# Design review: a nanobody against an archaeal HemS/ChuX domain protein

Target, an archaeal haemin-degrading HemS/ChuX domain-containing protein (possibly one domain of it): MLFDLLSDIVKIDDVLLIIKNNVAVSETRSNSLSIRQKEKWITIGDNDGPSHMHINSELITHAEFVEEQKPDLISFSIRFYDQNQERVIGAFFTKMYDLNNHLVVGRKKIYDDLNQKYGSKIKF

Starting nanobody (VHH): EVQLVESGGGLVQPGRSLTLSCAASGFTSTIDAMGWYRQAPGKQRELVAAIRDESTDYADSVKGRFTISRDNAKNSIYLQMNSLRPEDTALYYCAARTGVNQVFYWGQGTQVTVSS

Predicted structure:
């Protein structure tokens, strides 16, 4: 279930995969990234490519679809958490709005269809 | 700290040109789009021009006269304003929209006054 969700996300262009700690923020754009799993390790990106990440699937306990109202626009994300309720990975949908700040209906549908497929709150 | 710093505003005669500059710094998130907005006395703030990747968009009232451009090396955008008219008089704001959380960041604005 975790691998299937991450695989569906990686197939969507212009999603920012975010890993953040107290020192650094890493933002990886989903475009043209591969995904595979061997045992507990999920790998996004080719090992010989410009970047890749290794995700310990045993340490992600749940995920949530989040629509967060901001002062001007709504942020659309899928957030992944560990057993301590800490967000360990975020998948943030960009280009949800055009240059005139209007919602792109077709792209919103992609987010909504995923939300319907997996439910808004997911346990692994 | 996120900062957007505008420059290049001033008082000019109708038909003249100005170039506005905006330098961005302190961003820790991908910028989705940048642009110029303006607010004239007694009016609401309006989009003038925006740029994302290689795409641009302009308000109808400035098409053909204004050009937005971006210098990624300097993390800056510019607005070339040609054939200025009195109705272009406004406070011009630089804005950036982040991709992650869809938040706008705004500069303090630079005044453009077009008068005889």
């Amino acid at each position: 279930m975790l691998f299937d969700l991450l695989s569906d996300i990686v197939k969507i262009d212009d999603v920012l995969l975010i890993i953040k700690n107290n020192v650094a923020v890493s933002e990886t754009r989903s475009n043209s990234l591969s995904i595979r799993q061997k045992e507990k390790w999920i790998t996004i990106g080719d090992n010989d490519g410009p970047s890749h990440m290794h995700i310990n699937s045993e340490l992600i306990t749940h995920a949530e679809f989040v629509e967060e109202q901001k002062p001007d626009l709504i942020s659309f994300s899928i957030r992944f958490y560990d057993q301590n309720q800490e967000r360990v990975i975020g998948a943030f949908f960009t280009k949800m709005y055009d240059l005139n700040n209007h919602l792109v209906v077709g792209r919103k549908k992609i987010y909504d269809d995923l939300n319907q497929k997996y439910g808004s709150k997911i346990k692994f | 700290e996120v900062q957007l710093v505008e420059s290049g505003g001033g008082l000019v005669q109708p038909g003249r040109s100005l170039t506005l500059s905006c330098a961005a710094s302190g961003f820790t998130s991908t910028i989705d789009a940048m642009g110029w907005y303006r607010q004239a006395p007694g009016k609401q703030r309006e989009l003038v021009a925006a740029i994302r990747d290689e795409s641009t968009d302009y308000a109808d009232s400035v098409k053909g006269r204004f050009t937005i451009s971006r210098d990624n090396a300097k993390n800056s955008i510019y607005l070339q304003m040609n054939s200025l008219r009195p109705e272009d008089t406004a406070l011009y704001y630089c804005a950036a929209r982040t991709g992650v959380n869809q938040v706008f960041y705004w500069g303090q604005g630079t005044q453009v006054t077009v008068s005889s």

The site comprises target strand residues Leu16, Ile18, Ile74, Ser75, Phe92 and Phe93, and loop residues Lys70 to Leu73, Thr94, Lys95 and Tyr97 to Asn101. Initially, the binder's CDR3 covers the strands and reaches both loops, CDR2 and the framework meet the stretch from target Lys95 to Asn101, and CDR1 touches target Leu16 and Glu27.

All structures and binding effects described here come from prediction rather than measurement. Numbering is sequential along each chain and follows no antibody scheme. Every substitution is in the binder, and each variant is built on and compared with the best design so far.

## 1. p.Ser29Ile and p.Arg52Thr

Combining p.Ser29Ile in CDR1 with p.Arg52Thr in CDR2 scores below the starting design, and neither is kept. Isoleucine cannot replace the serine's hydrogen bond to target Glu27. The short threonine rests against target Leu99 but gives up the arginine's packing with Lys95 and hydrogen bond to the Tyr97 backbone. The salt bridge to target Lys95 also passes from binder Asp53 to Glu54. Either substitution could be responsible.

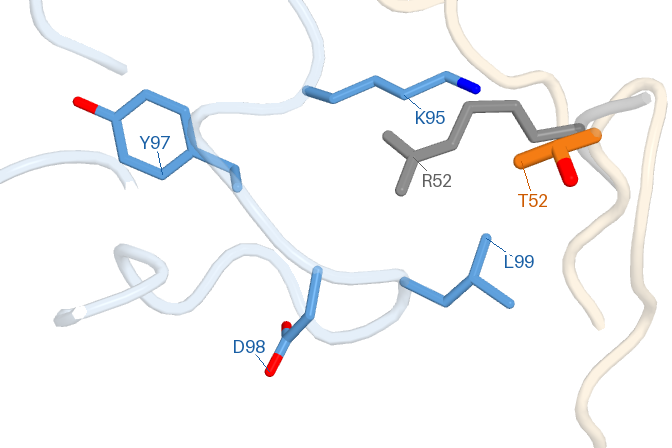
The p.Arg52Thr substitution, with the old side chain in gray, the new one in orange, and target Lys95, Tyr97, Asp98 and Leu99 in blue. Here and below, any dashes link polar atoms that lie close in one sampled model; the description keeps to bonds found in a majority of the models.

## 2. p.Val103Leu

In CDR3, p.Val103Leu is predicted to be advantageous and is carried forward. Both side chains lie against target Lys70, whose aliphatic stem may suit the longer leucine. Binder Arg97 gains packing with target Tyr97, and binder Val100 with target Leu16, while binder Thr30 loses its contacts with target Leu16 and Glu27. The benefit may therefore come from CDR3 settling differently.

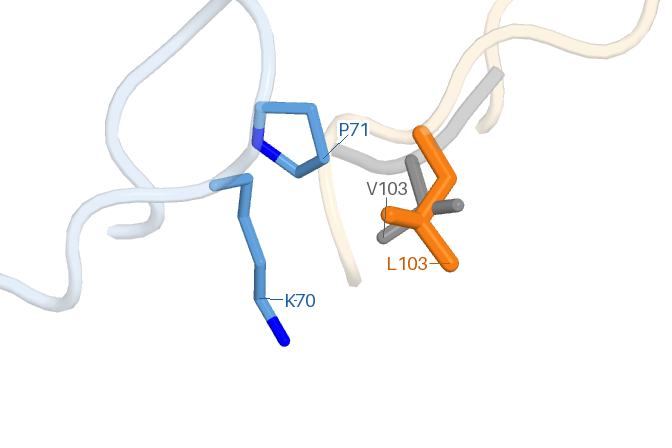
The p.Val103Leu substitution beside target Lys70 and Pro71.

## 3. p.Asp32Lys

The CDR1 substitution p.Asp32Lys is predicted to be severely damaging and is dropped. The aspartate only grazes target Lys95, and the variant yields no reliable binding pose. Repulsion between the two lysines is plausible, but so is the loss of something aspartate itself provides.

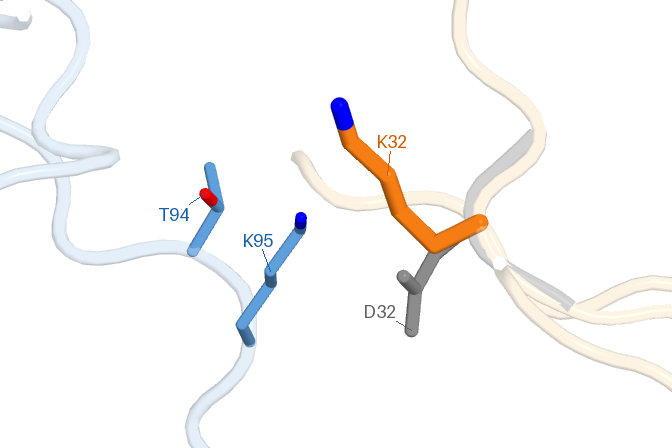
The p.Asp32Lys variant laid onto the earlier pose, near target Thr94 and Lys95.

## 4. p.Phe104Tyr

With p.Phe104Tyr in CDR3, the modelled interface deteriorates sharply, so phenylalanine stays. Its ring contacts target Asp72, Leu73 and Asn101; tyrosine adds a hydrogen bond to that asparagine but loses Leu73. Binder Arg97 also loses packing with target Leu73 and Tyr97, as does binder Gln102 with target Ile74. Accommodating the hydroxyl seems to disturb CDR3 more than new contacts with target Lys70 and Pro71 can offset.

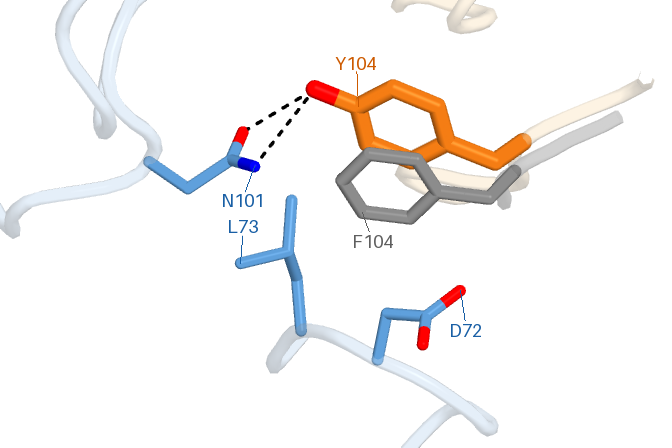
The p.Phe104Tyr substitution among target Asp72, Leu73 and Asn101.

## 5. p.Thr28Ile and p.Asn101Asp

The variant with p.Thr28Ile in CDR1 and p.Asn101Asp in CDR3 outperforms the best design so far in silico, and both are retained. Position 28 has no stable target contact before or after, and binder residue 101 still only brushes target Lys70 and Ser75. The contacts do not explain the gain. A negative charge near that lysine might help, but neither substitution is tested alone.

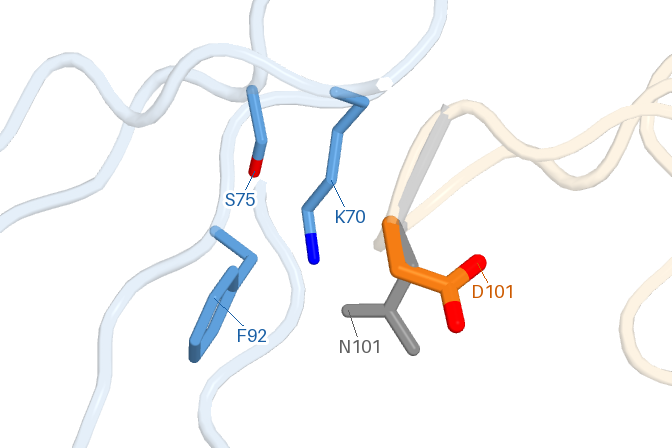
The p.Asn101Asp substitution with target Lys70, Ser75 and Phe92.

## 6. p.Val100Gln

Introducing p.Val100Gln into CDR3 is expected to hurt, and valine remains. The backbone hydrogen bond to target Ser75 and the packing with Phe92 survive, but the side chain trades target Ile18 for Leu16. These nonpolar strand residues probably suit a compact, branched hydrocarbon better than a flexible polar amide.

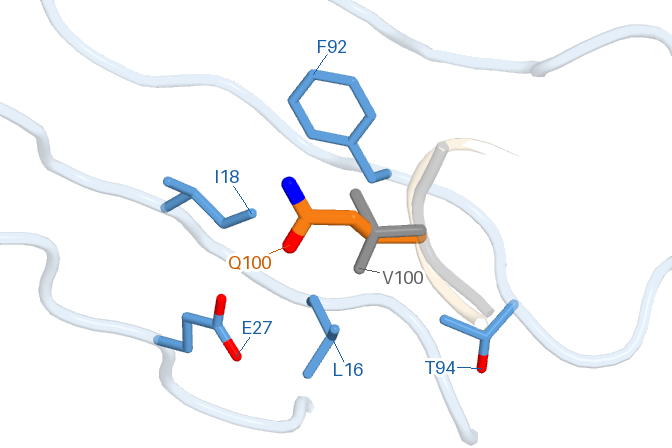
The p.Val100Gln substitution with target Leu16, Ile18, Glu27, Phe92 and Thr94.

## 7. p.Gly99Tyr

The CDR3 substitution p.Gly99Tyr is predicted to be tolerated, with essentially no change, and is not adopted. Glycine makes only marginal contact with target Phe93 and Thr94, whereas tyrosine lies against Leu16 and Thr94. The added packing may be cancelled by the cost of fitting a large residue into the loop.

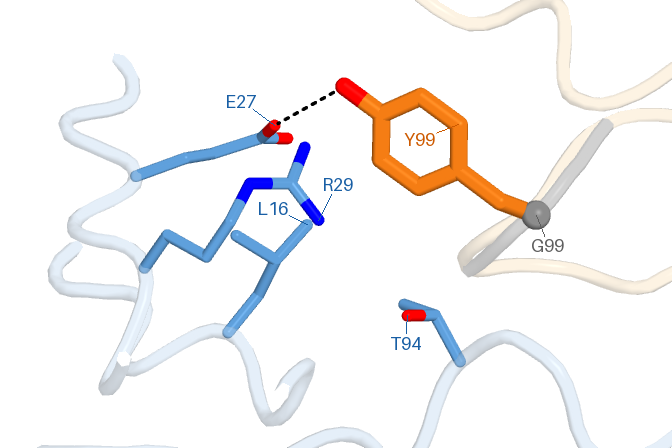
The p.Gly99Tyr substitution near target Leu16, Glu27, Arg29 and Thr94.

## 8. p.Ala50Met

In CDR2, p.Ala50Met scores far below the best design so far and is discarded. The alanine's methyl group sits against target Leu99, while the methionine variant cannot be placed on the target with confidence. A likely reading is that this contact leaves no room for a longer side chain.

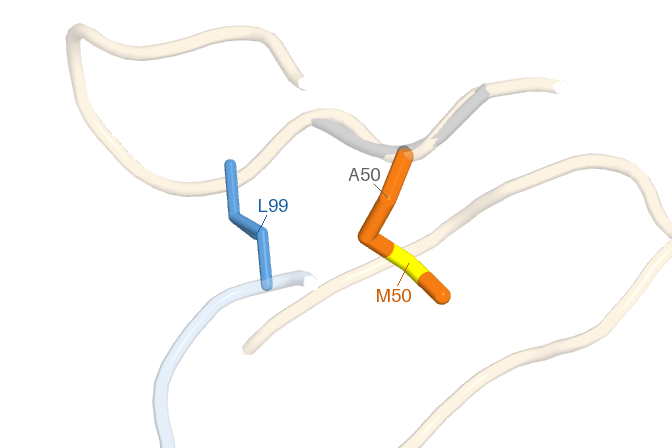
The p.Ala50Met variant superimposed on the earlier pose, beside target Leu99.

## 9. p.Gln102Asn and p.Phe104Leu

Together, the CDR3 substitutions p.Gln102Asn and p.Phe104Leu underperform in silico and are set aside. Asparagine keeps target Leu73 and Tyr97 and hydrogen-bonds to the Ile74 backbone, but loses packing with Ile74 and Ser75. Leucine holds only target Asp72, releasing Leu73 and Asn101. Elsewhere, binder Thr30 regains target Leu16 and Glu27, and binder Arg52 approaches the like charge of target Lys95. Both smaller side chains cover less of the site, which probably contributes, though their effects cannot be separated.

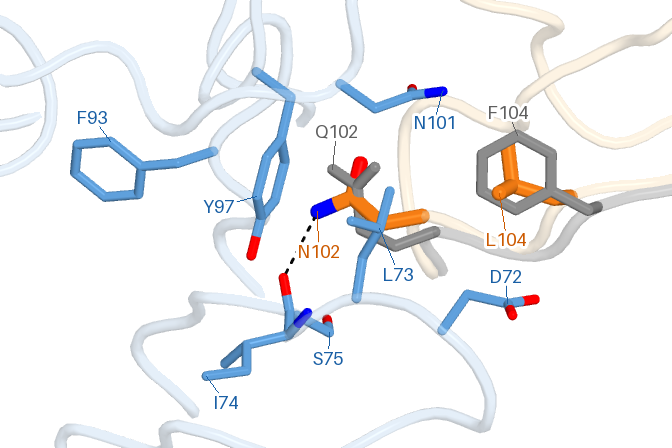
The p.Gln102Asn and p.Phe104Leu substitutions with target Asp72 to Ser75, Phe93, Tyr97 and Asn101.

## 10. p.Leu103Trp and p.Phe104Tyr

Pairing p.Leu103Trp with p.Phe104Tyr in CDR3 is expected to hurt badly, and neither goes forward. The existing residues cover target Lys70, Asp72, Leu73 and Asn101; no dependable pose emerges for their replacements. Since the tyrosine alone is predicted to be very damaging in variant 4, this result says little about tryptophan.

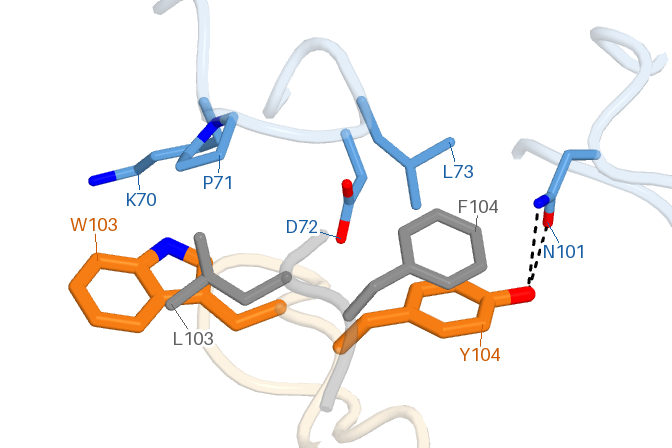
The p.Leu103Trp and p.Phe104Tyr substitutions with target Lys70 to Leu73 and Asn101.

## 11. p.Asp101Thr and p.Gln102Ser

The modelled interface deteriorates greatly with p.Asp101Thr and p.Gln102Ser in CDR3, so both are rejected. Threonine, like aspartate, just skims target Lys70 and Ser75, but carries no charge. Serine keeps target Leu73 and Ser75 and hydrogen-bonds to the Ile74 backbone, yet loses packing with Ile74 and Tyr97. Losing glutamine's reach is a plausible cause, although the missing charge may also matter.

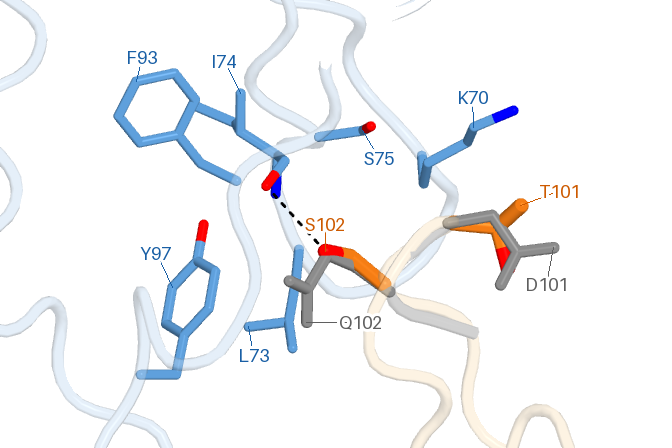
The p.Asp101Thr and p.Gln102Ser substitutions with target Lys70, Leu73 to Ser75, Phe93 and Tyr97.

## 12. p.Arg52Met and p.Asp101Asn

A variant carrying p.Arg52Met in CDR2 and the CDR3 reversion p.Asp101Asn scores below the best design so far and is not kept. Methionine contacts target Leu99 but cannot supply arginine's hydrogen bond to the Tyr97 backbone. Binder Asp53 gains a salt bridge with target Lys95, and binder residue 101 stays peripheral. The same hydrogen bond disappears in variant 1, which suggests that it matters, but both variants include a second substitution.

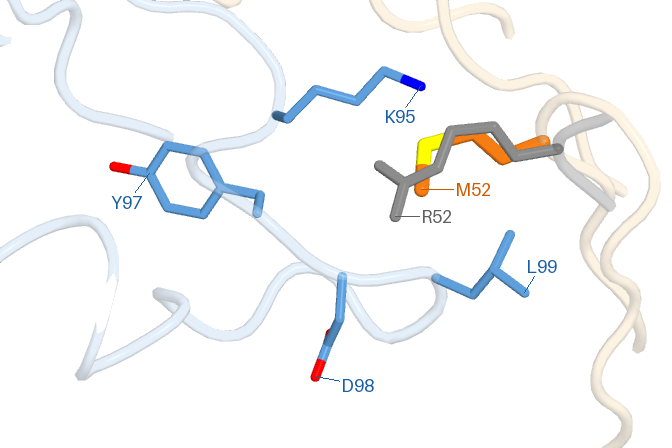
The p.Arg52Met substitution beside target Lys95, Tyr97, Asp98 and Leu99.

## 13. p.Phe104Tyr

Tested alone in a binder that now has Ile28 and Asp101, p.Phe104Tyr underperforms by a wide margin in silico and is left out. Phenylalanine fits against target Asp72, Leu73 and Asn101, but this time the tyrosine variant has no trustworthy pose to compare. The result supports the inference that the hydroxyl is poorly accommodated here.

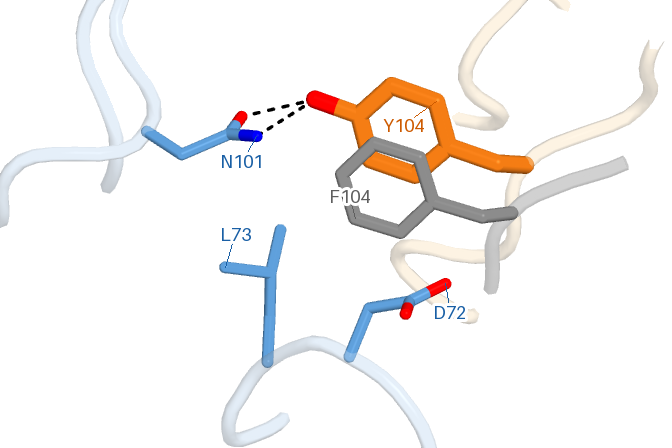
The p.Phe104Tyr substitution with target Asp72, Leu73 and Asn101.

## 14. p.Asp32Tyr

In CDR1, p.Asp32Tyr is predicted to be highly damaging, and aspartate stays. The aspartate lies at the edge of contact with target Lys95, and the variant's placement is uncertain. Because neutral tyrosine fares as poorly as lysine does, repulsion alone cannot explain both. Aspartate may offer a useful negative charge, a small size or support for the loop's shape.

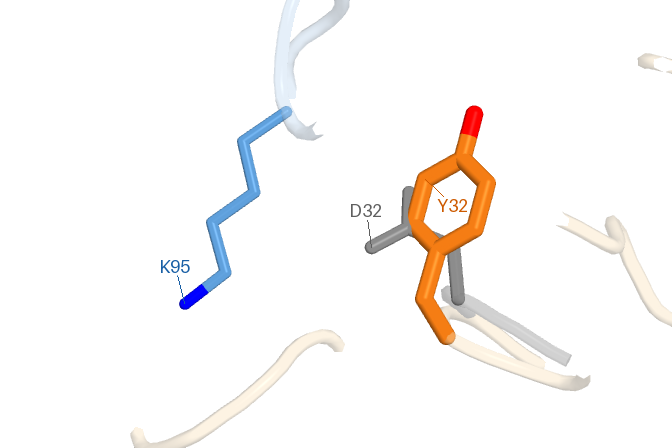
The p.Asp32Tyr variant overlaid on the earlier pose, near target Lys95.

## 15. p.Ala50Phe

The CDR2 substitution p.Ala50Phe is expected to hurt severely and is dropped. Where alanine fits against target Leu99, phenylalanine leaves no convincing model of the complex. As with methionine, the side chain is hydrophobic enough for a leucine partner, so bulk is the likelier problem.

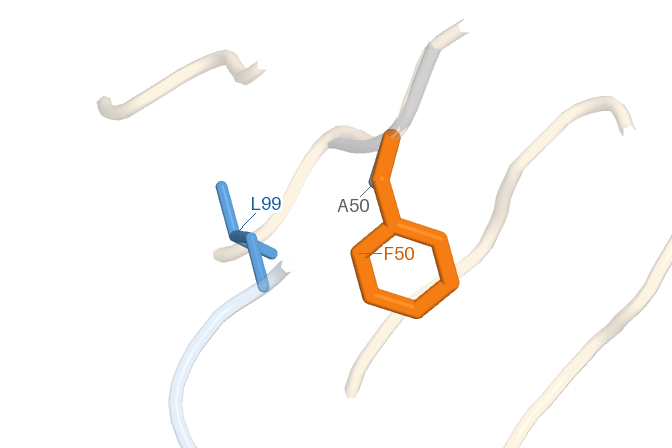
The p.Ala50Phe variant laid onto the earlier pose, next to target Leu99.

## 16. p.Ile51Phe

With p.Ile51Phe in CDR2, the variant scores far below the best design so far and is discarded. Isoleucine hardly reaches target Leu99, and the variant has no reliable pose, so contacts offer little explanation. This position usually faces into a nanobody's fold, where a larger ring could distort CDR2.

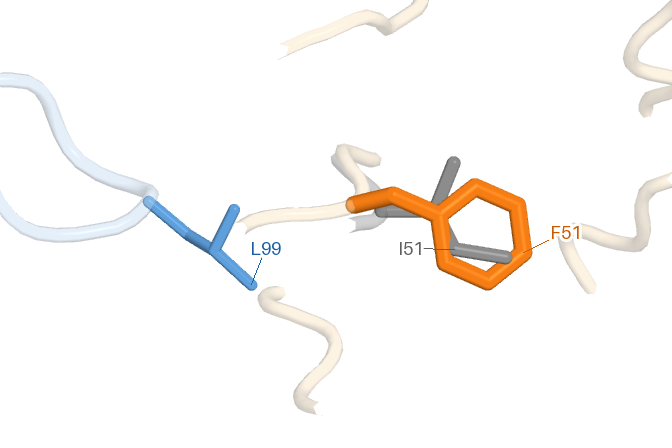
The p.Ile51Phe variant superimposed on the earlier pose, with target Leu99.

## 17. p.Asp57Phe

With p.Asp57Phe in CDR2, the modelled interface improves, and the substitution is carried forward. Aspartate touches target Leu99 and hydrogen-bonds to Asn100; phenylalanine gives up that bond and packs against both residues. A broad nonpolar ring probably covers the leucine better and avoids the cost of partly burying a charge.

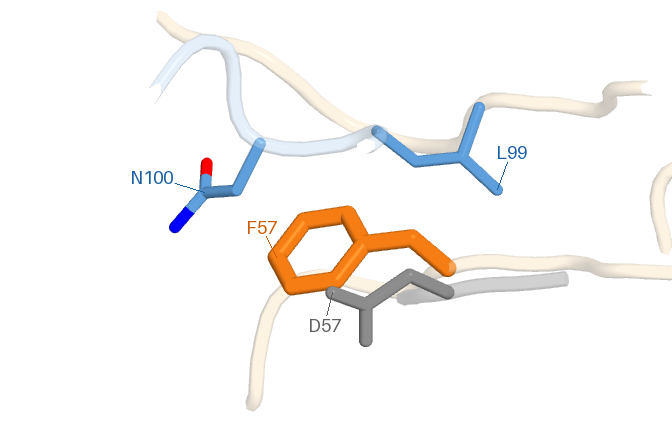
The p.Asp57Phe substitution beside target Leu99 and Asn100.

## 18. p.Ala33Arg

The CDR1 substitution p.Ala33Arg is predicted to be damaging and is not retained. Alanine scarcely meets target Leu99, whereas arginine packs against it and hydrogen-bonds to its backbone and to target Asn101. These added contacts do not account for the decline; confining and desolvating a long, charged side chain may cost more than they return.

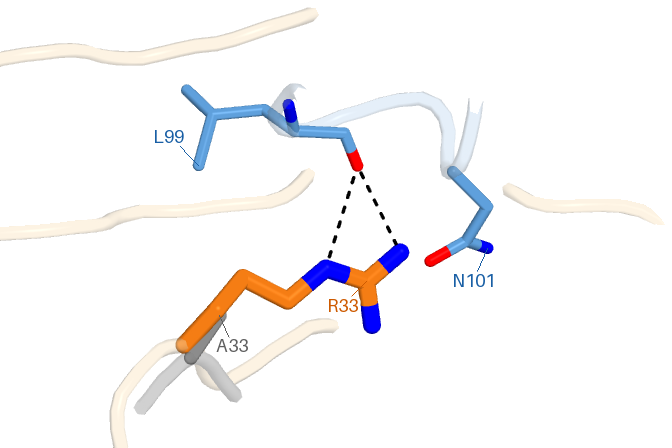
The p.Ala33Arg substitution with target Leu99 and Asn101.

## The final design

The best design overall is variant 17: EVQLVESGGGLVQPGRSLTLSCAASGFISTIDAMGWYRQAPGKQRELVAAIRDESTFYADSVKGRFTISRDNAKNSIYLQMNSLRPEDTALYYCAARTGVDQLFYWGQGTQVTVSS

It carries p.Thr28Ile, p.Asp57Phe, p.Asn101Asp and p.Val103Leu. It scores far above the starting design, and its interface is predicted with confidence.

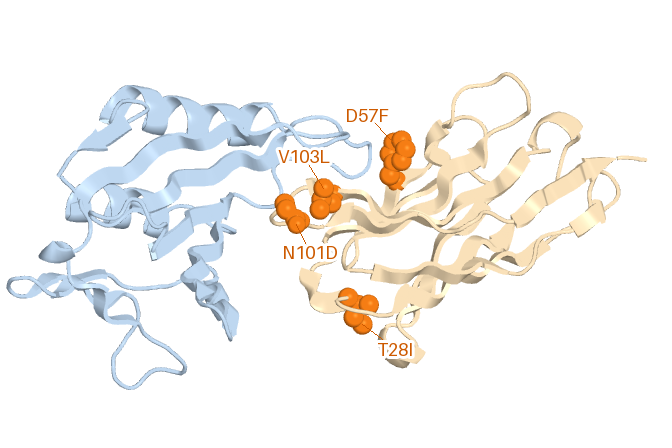
The final complex, with the target in pale blue, the binder in pale orange and side chains that differ from the start as orange spheres.

## What the target wants from a binder

In CDR3, the predictions favor close packing. Compact, nonpolar binder Val100 suits target Ile18 and Phe92, and binder Leu103 is preferred to valine against target Lys70. Binder Phe104 covers target Asp72, Leu73 and Asn101, and every variant with tyrosine there scores far lower. Binder Gln102 spans target Leu73 to Ser75 and Tyr97; its length appears useful, although shorter residues are tested only in pairs. Binder Arg97 links target Leu73 with Tyr97, Asp98 and Asn101, but is never varied.

Around target Leu99, the predictions favor a small alanine at binder position 50 and an aromatic ring at 57. Arginine at 52 is probably worth keeping for its hydrogen bond to the target Tyr97 backbone. The untested framework residues Tyr37 and Leu47 meet target Asn101 and Asn100, respectively.

The predictions also favor keeping binder Asp32 and Ile51 despite their slight contacts, and Ile28 with Asp101 as a pair. They argue against bulk at binder position 50, arginine at 33 and glutamine at 100. Across this site, a new hydrogen bond is a poor guide to predicted improvement, especially when it comes at the expense of existing packing.